The starting design is a 121-residue nanobody set against a type II toxin-antitoxin system PemK/MazF family toxin from a Deltaproteobacteria bacterium.

Target sequence: MHPAARKTVAEGAASLAPPVLPLKRGALHWVSLDKRRPAVILSPEIRNRLANDVIIVPCSTSARAMTWHVQLQRGEAGLSHACMAKCEQIATVPKSWDDPEELGRLSPGRMREVELAVLSALGILVPGVAP

Starting design: QVQLVESGGGLVQAGGSLRLSCAASGFTFSLNRMRWYRQAPGKEREWVAAINAAGDRLYYADSVKGRFTISRDNAKNTVYLQMNSLKPEDTAVYYCNVDVMSPYADGERYWGQGTQVTVSA

Here is the predicted structure of the unmutated complex.
Amino acid sequence: MHPAARKTVAEGAASLAPPVLPLKRGALHWVSLDKRRPAVILSPEIRNRLANDVIIVPCSTSARAMTWHVQLQRGEAGLSHACMAKCEQIATVPKSWDDPEELGRLSPGRMREVELAVLSALGILVPGVAP
Amino acid sequence: QVQLVESGGGLVQAGGSLRLSCAASGFTFSLNRMRWYRQAPGKEREWVAAINAAGDRLYYADSVKGRFTISRDNAKNTVYLQMNSLKPEDTAVYYCNVDVMSPYADGERYWGQGTQVTVSA
């Protein structure tokens, strides 16, 4: 028996609230969109904490390669298959709570690629960075 | 083709223990996160626990943390839920779950048929 078993994060009463963990930028989570998809958390942690939703980039195994897509590899960030982060398909989704912990996390360099692909999809030029 | 088969449910008195099993087939078990959910009568299905593919990251809903333990045996394609210090509030049908991504479909969510756990006062 651990203190958590008799002392909940809320009040010591059995909570009906979904399990909640910080949603971190660059983490992958399964989300419910048109179907179940891995998605990269794009929004910053403070917004994720304060808002009822989060901003994500969905992943797809059936996407054609486009300049605003980032190819993620099998095994990367907890992925069981290679897939595309479709950075033009930015979406806001409710905080869903199937999995309060992430599948995994993109490396900082891979997250940078996602960030740049998002900016490219929006037509935003970053000085000193190739498109 | 994906099949998840839960077993080990039953009737138990409060404070007791049960161990649930979920035998999986039809996908590469060792590469996929596995989850347990439960659904009490008249309520929405709620998440209970999850375990990553390697079995070294374990996650629990606050309501079961410290009482339930998820584990897996990749050689047997089986995920387990050890439930201790059971309470009447744990009464539910328990479901095993996996989200599987494939080249033909962008993620499919699969459920077993469930196993009933009833905890009497």

Residues are numbered sequentially along each chain, not by an antibody scheme. All structures and changes in binding described here are computational predictions, unconfirmed by measurement.

In the binder's CDR3, Asp99 forms a salt bridge with target Arg36, Met101 rests against target Pro38, Thr61, His81 and Cys83, and Asp106 pairs with target Arg37 while hydrogen bonding to target Ser60, Thr61 and Ser62. The binder's Arg33, Arg35, Tyr37, Trp47, Tyr59 and Arg109 meet an acidic target loop running from Asp98 to Glu102. Each new design is made from the best so far, called the working design.

Problem: Does Pro103Trp + Gly107Ser weaken predicted binding? In CDR3, Pro103 only grazes target Thr61 and His81, and Gly107 brushes target Trp30, Lys35 and Arg36.

Solution: Yes, it is predicted to, and the starting design stays. The variant cannot be placed reliably, so contacts offer no explanation. Proline restricts a backbone and glycine permits unusual turns, so either replacement might disturb the loop's shape.

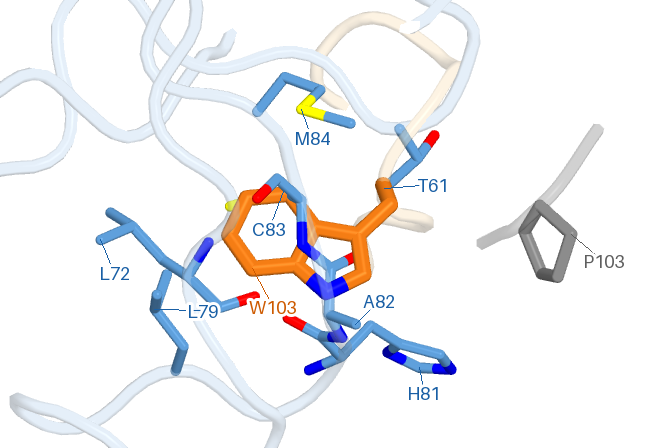
Pro103Trp near target Thr61, His81 and Cys83, with the old side chain gray, the new one orange and target residues blue. These views use one predicted model apiece and draw its polar contacts as dashes; only those that persist from model to model count as bonds in the text.

Problem: Is any binding penalty expected from Asn32Thr + Ala105Ser? Asn32 in CDR1 makes marginal contact with target Ser80, as Ala105 in CDR3 does with target Lys35 and Thr61.

Solution: None; the prediction is a bonus, and both replacements enter the working design. Thr32 still only skims target Ser80, while Ser105 makes a backbone hydrogen bond to target Thr61. Binder Arg33 gains a salt bridge with target Glu101, though hydrogen bonds to target Asp98 and Glu102 are lost. This design alone cannot show which replacement helps.

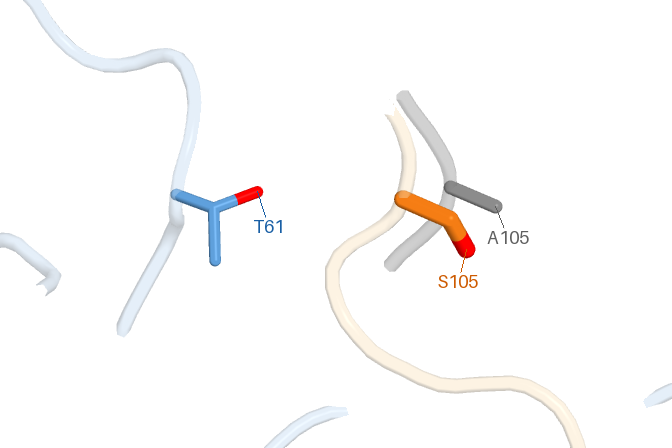
Ala105Ser beside target Thr61.

Problem: How would Tyr59His + Asp106Val change the binder's engagement with the target? Tyr59 in CDR2 lies against target Glu101. Binder Asp106 forms salt bridges with target Lys35 and Arg37 and hydrogen bonds with target Ser60 and Thr61.

Solution: It greatly weakens predicted engagement and is dropped. No dependable pose emerges. Valine has neither the charge nor the hydrogen-bonding side chain of aspartate, a plausible cause, although His59 may share the blame.

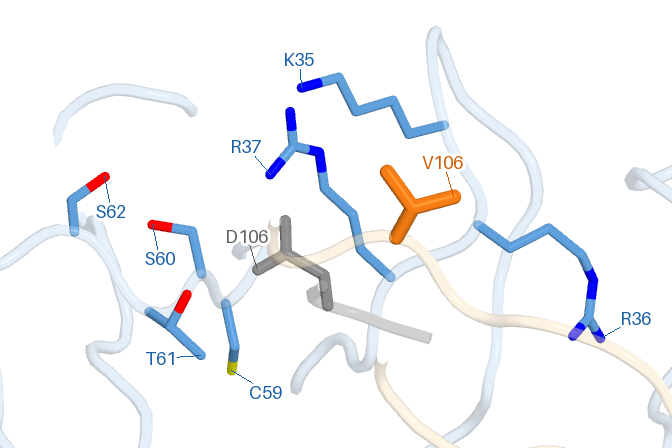
Asp106Val among target Lys35, Arg37, Ser60 and Thr61.

Problem: Determine whether the Thr32Asn variant retains, exceeds or falls short of the working design's predicted binding. Binder Thr32 has only a light contact with target Ser80.

Solution: It falls short in the prediction, so Thr32 stays. Asn32 hydrogen bonds to target Ser80 and the pose shifts. This reversal isolates threonine as useful, perhaps because its branched side chain steadies CDR1, though the contacts do not explain the preference.

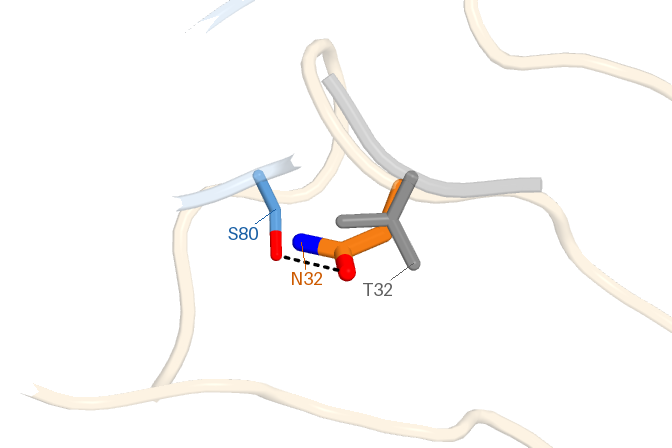
Thr32Asn beside target Ser80.

Problem: Does Asp99Ser + Ser105Leu weaken modelled binding? Binder Asp99 touches target Trp30 and pairs with target Arg36, while lying near the target's own Asp99. Binder Ser105 has a backbone hydrogen bond to target Thr61.

Solution: Yes, modelled binding weakens, and neither replacement is kept. Ser99 still touches target Trp30 but offers target Arg36 a hydrogen bond in place of a salt bridge. Leu105 merely brushes target Lys35, and binder Ser102 and Asp106 lose hydrogen bonds to target Thr61 and Ser60, respectively. The lost charge pair, a loosened loop or both could be responsible.

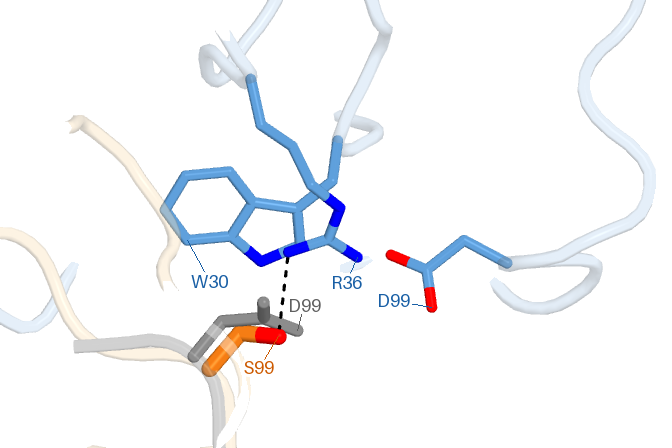
Binder Asp99Ser with target Trp30, Arg36 and Asp99.

Problem: Is there any computed binding penalty from Met101Thr? Binder Met101 nestles among target Trp30, Pro38, Leu79, His81 and Cys83.

Solution: Yes, a penalty is computed, and methionine remains. Thr101 touches target Trp30, Pro38 and Thr61 and makes backbone hydrogen bonds to target Ser80 and His81, but no longer reaches target Leu79 or Cys83. A short, polar side chain probably underfills this largely nonpolar patch.

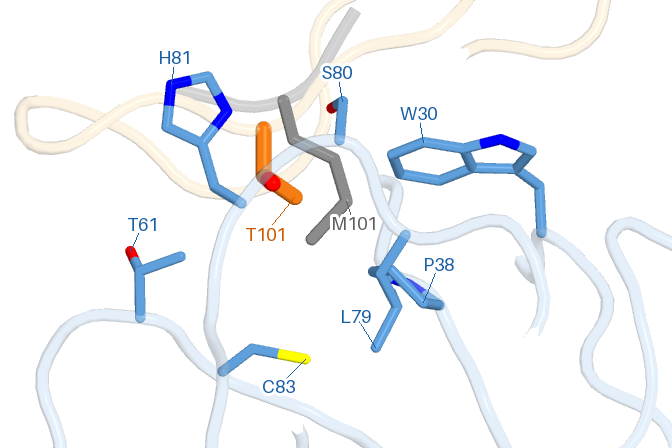
Met101Thr among target Trp30, Pro38, Leu79, His81 and Cys83.

Problem: How would Ser102Thr + Asp106Pro change engagement with the target? Binder Ser102 makes a backbone hydrogen bond to target Thr61, and binder Asp106 holds target Lys35, Arg37, Ser60 and Thr61.

Solution: It weakens predicted engagement, and the working design stands. Thr102 scarcely meets target His81. Pro106 leans on target Arg36 and Arg37 without salt bridges, and binder positions 102, 105 and 106 all lose their hydrogen bonds to target Thr61. That loss of polar contacts is the likely cost, but it cannot be divided between the replacements.

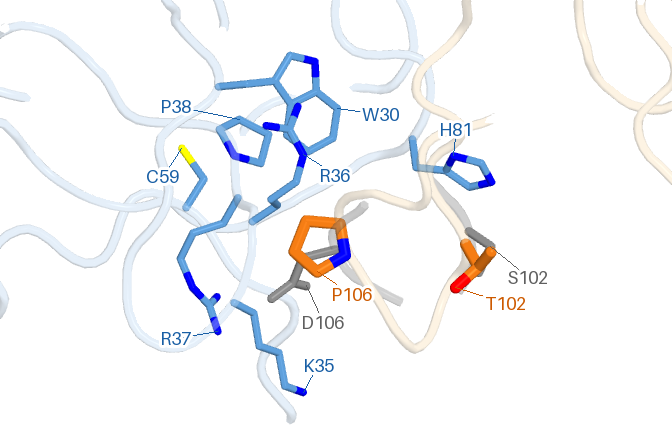
Ser102Thr + Asp106Pro with target Lys35, Arg36, Arg37 and His81.

Problem: Determine whether Ser105Thr retains, exceeds or falls short of the working design's predicted binding. Binder Ser105 contributes a backbone hydrogen bond to target Thr61.

Solution: It retains about the same predicted binding, and Ser105 stays. Thr105 only grazes target Thr61, while binder Trp47 gains packing and a hydrogen bond with target Glu101. Either these changes offset each other or the lost bond matters little.

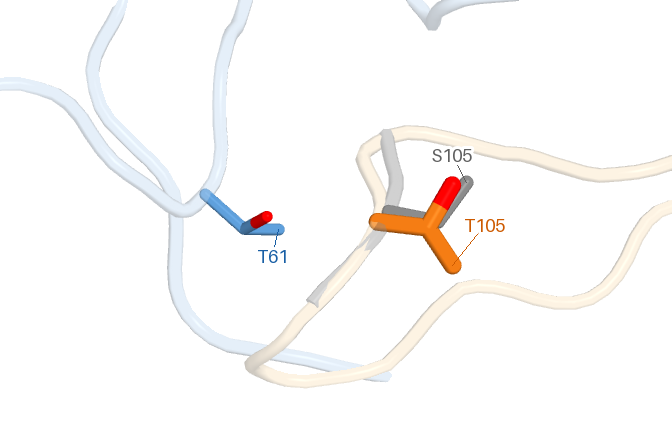
Ser105Thr beside target Thr61.

Problem: Does Arg33Phe + Tyr59Phe weaken predicted binding? Arg33 in CDR1 forms salt bridges with target Asp99 and Glu101 and lies against target Glu101 and Leu103, but is also near the positive target Arg36. Binder Tyr59 touches target Glu101.

Solution: No, it strengthens predicted binding, and both replacements are carried forward. In a shifted pose, Phe33 keeps the packing against target Glu101 and Leu103, and Phe59 still touches target Glu101. Binder Tyr37 and Arg57 gain hydrogen bonds to target Asp99 and the backbone of target Glu102, respectively. Relief of repulsion from target Arg36 may outweigh the lost salt bridges, although neither replacement is tested alone.

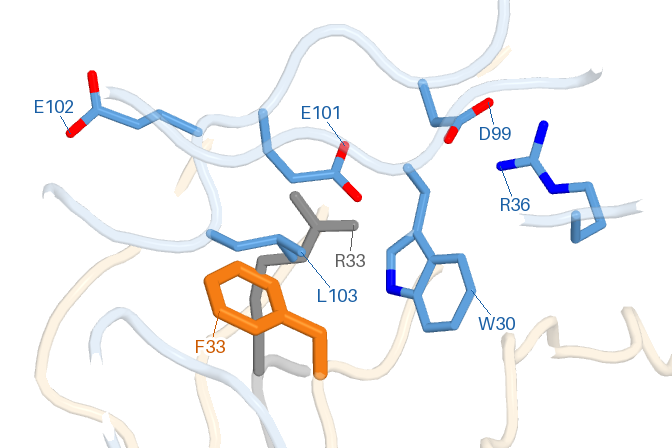
Arg33Phe with target Arg36, Asp99, Glu101 and Leu103.

Problem: Is any binding penalty expected from Asp106Pro alone? Binder Asp106 still pairs with target Lys35 and Arg37 and hydrogen bonds to target Ser60 and the backbone of target Thr61.

Solution: Yes, a large predicted penalty, so aspartate stays. Pro106 makes only glancing contact with target Lys35, Arg36 and Thr61. This single replacement suggests that the basic, donor-rich site needs a carboxylate, though proline may also strain the loop.

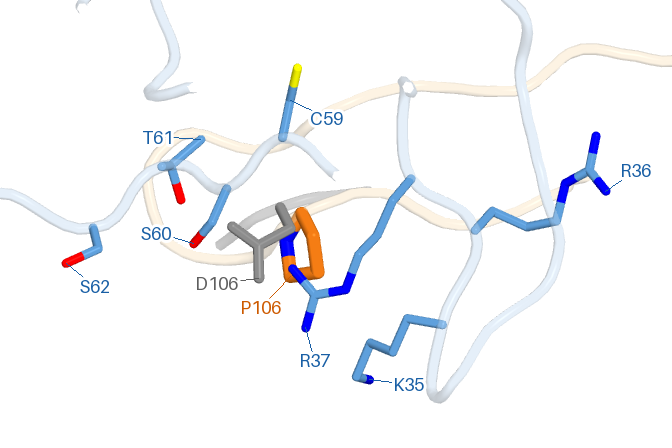
Asp106Pro among target Lys35, Arg37, Ser60 and Thr61.

Problem: How would Met101Trp change the binder's engagement? Binder Met101 now sits against target Trp30, Pro38, His81 and Cys83.

Solution: It weakens modelled engagement and is set aside. Trp101 keeps those partners, adds target Thr61 and Leu79, and hydrogen bonds to target Ser80 and His81. However, the pose shifts, binder Asp106 loses its salt bridge with target Lys35, and binder Tyr37 loses its hydrogen bond to target Asp99. The bulky ring seems to gain local contact at the expense of the wider interface.

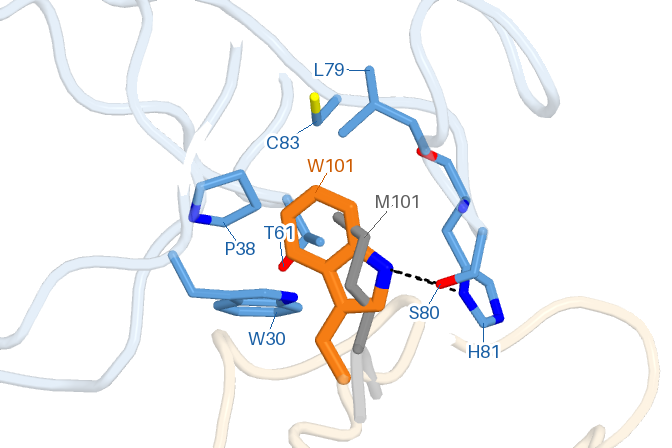
Met101Trp among target Trp30, Pro38, Ser80, His81 and Cys83.

Problem: Determine whether Phe33Gln retains, exceeds or falls short of the working design's predicted binding. Binder Phe33 rests on target Glu101 and Leu103.

Solution: It is predicted to exceed it, and Gln33 joins the working design. Glutamine keeps both contacts and adds a hydrogen bond to target Glu101. Binder Phe59 now reaches target Glu102 and binder Met101 regains target Leu79, though binder Arg57 loses hydrogen bonds to the target backbone. A neutral amide probably suits this spot because it can bond to the acidic loop without repelling target Arg36.

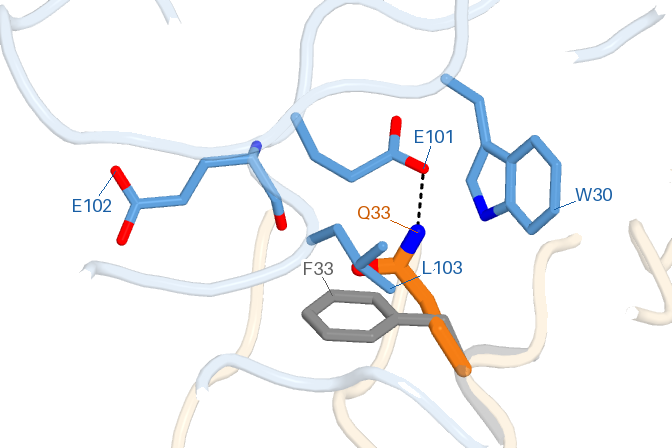
Phe33Gln with target Trp30, Glu101, Glu102 and Leu103.

Problem: Does Ala54Gly weaken computed binding? Ala54 in CDR2 has no lasting contact with the target.

Solution: No, computed binding looks unaffected, and alanine is kept. Gly54 has no lasting contact either, so the methyl group probably contributes little to the interface.

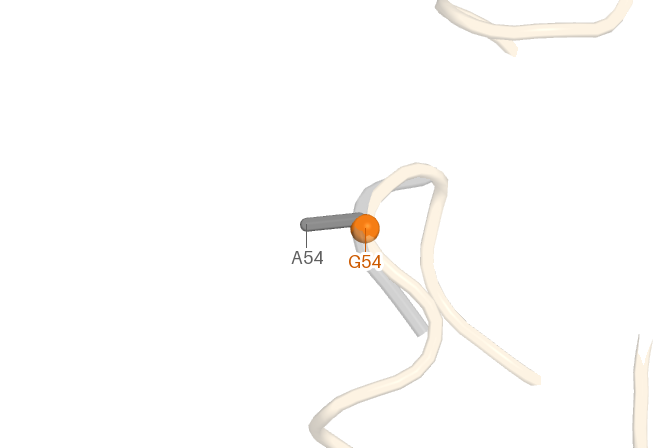
Ala54Gly, with no target residue near enough to draw.

Problem: Is there any predicted binding penalty from Pro103Gln? Binder Pro103 now lies against target His81.

Solution: None is predicted, and no bonus either, so proline stays. Gln103 makes a backbone hydrogen bond to target His81 as the pose shifts. One modest contact appears to substitute for another.

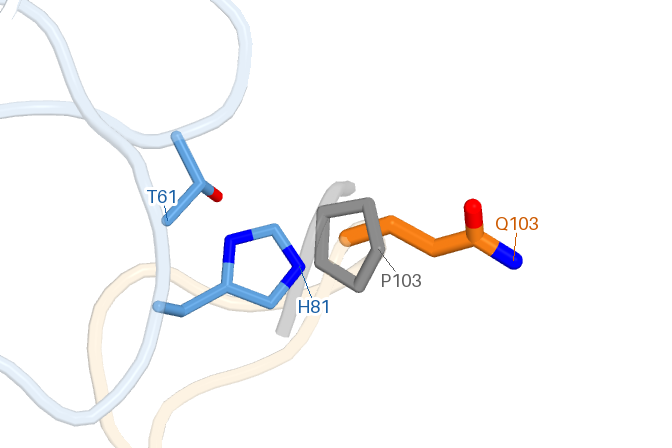
Pro103Gln beside target Thr61 and His81.

Problem: How would Phe59Tyr + Tyr104Ser change engagement with the target? Binder Phe59 touches target Leu21, Glu101 and Glu102, while Tyr104 in CDR3 just brushes target Thr61.

Solution: It leaves predicted engagement about unchanged, and neither replacement is adopted. Tyr59 touches only target Glu101, and Ser104 has no persistent partner. Unless the two effects cancel, neither the hydroxyl at position 59 nor the ring at 104 matters much.

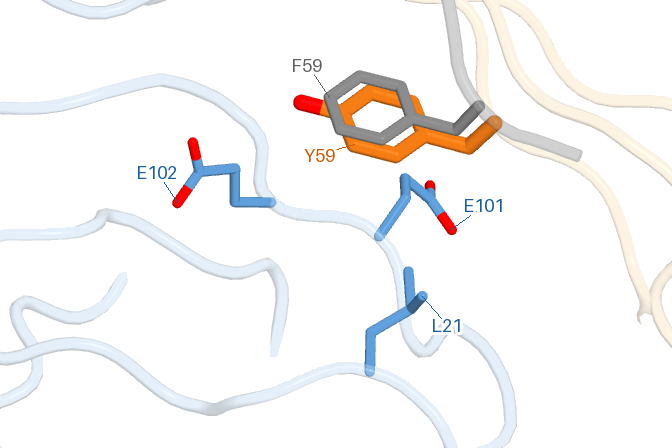
Phe59Tyr with target Leu21, Glu101 and Glu102.

The best design overall carries Asn32Thr + Arg33Gln + Tyr59Phe + Ala105Ser. Its predicted binding is far better than the starting design's, and its interface is modelled with confidence.

Final design: QVQLVESGGGLVQAGGSLRLSCAASGFTFSLTQMRWYRQAPGKEREWVAAINAAGDRLFYADSVKGRFTISRDNAKNTVYLQMNSLKPEDTAVYYCNVDVMSPYSDGERYWGQGTQVTVSA

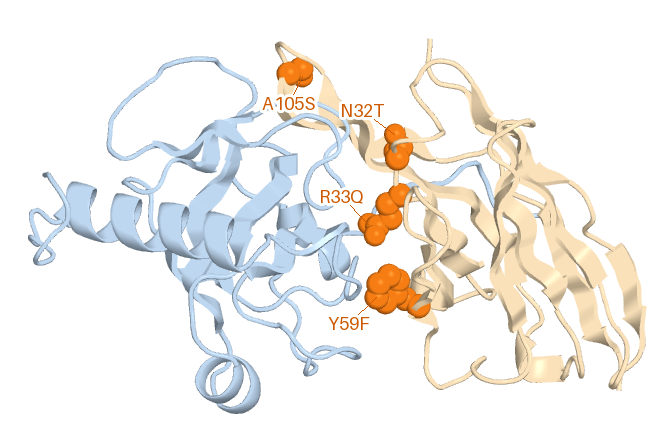
The whole final complex, with the target pale blue, the binder pale orange and side chains that differ from the start as orange spheres.

The predictions favor a binder that grips the target's basic segment and its acidic loop together. The clearest preference is for aspartate at binder position 106, pairing with target Lys35 and Arg37 and hydrogen bonding to target Ser60 and Thr61. At binder position 101, flexible, nonpolar methionine suits the patch around target Trp30, Pro38 and Cys83 better than smaller threonine or bulkier tryptophan. Binder Asp99, facing target Arg36, also looks worth keeping, though it is never changed alone.

Toward the acidic loop, the predictions favor neutral, hydrogen-bonding glutamine at binder position 33, supported by binder Arg35, Tyr37, Trp47, Arg57, Arg109 and a phenylalanine or tyrosine at 59. They prefer threonine to asparagine at binder position 32 and accept serine or threonine at 105, while Ala54Gly, Pro103Gln and probably Tyr104Ser are tolerated. They argue against removing the carboxylate at 106, against markedly shrinking or enlarging residue 101, and against judging a replacement by its own new contacts when it costs others across the interface.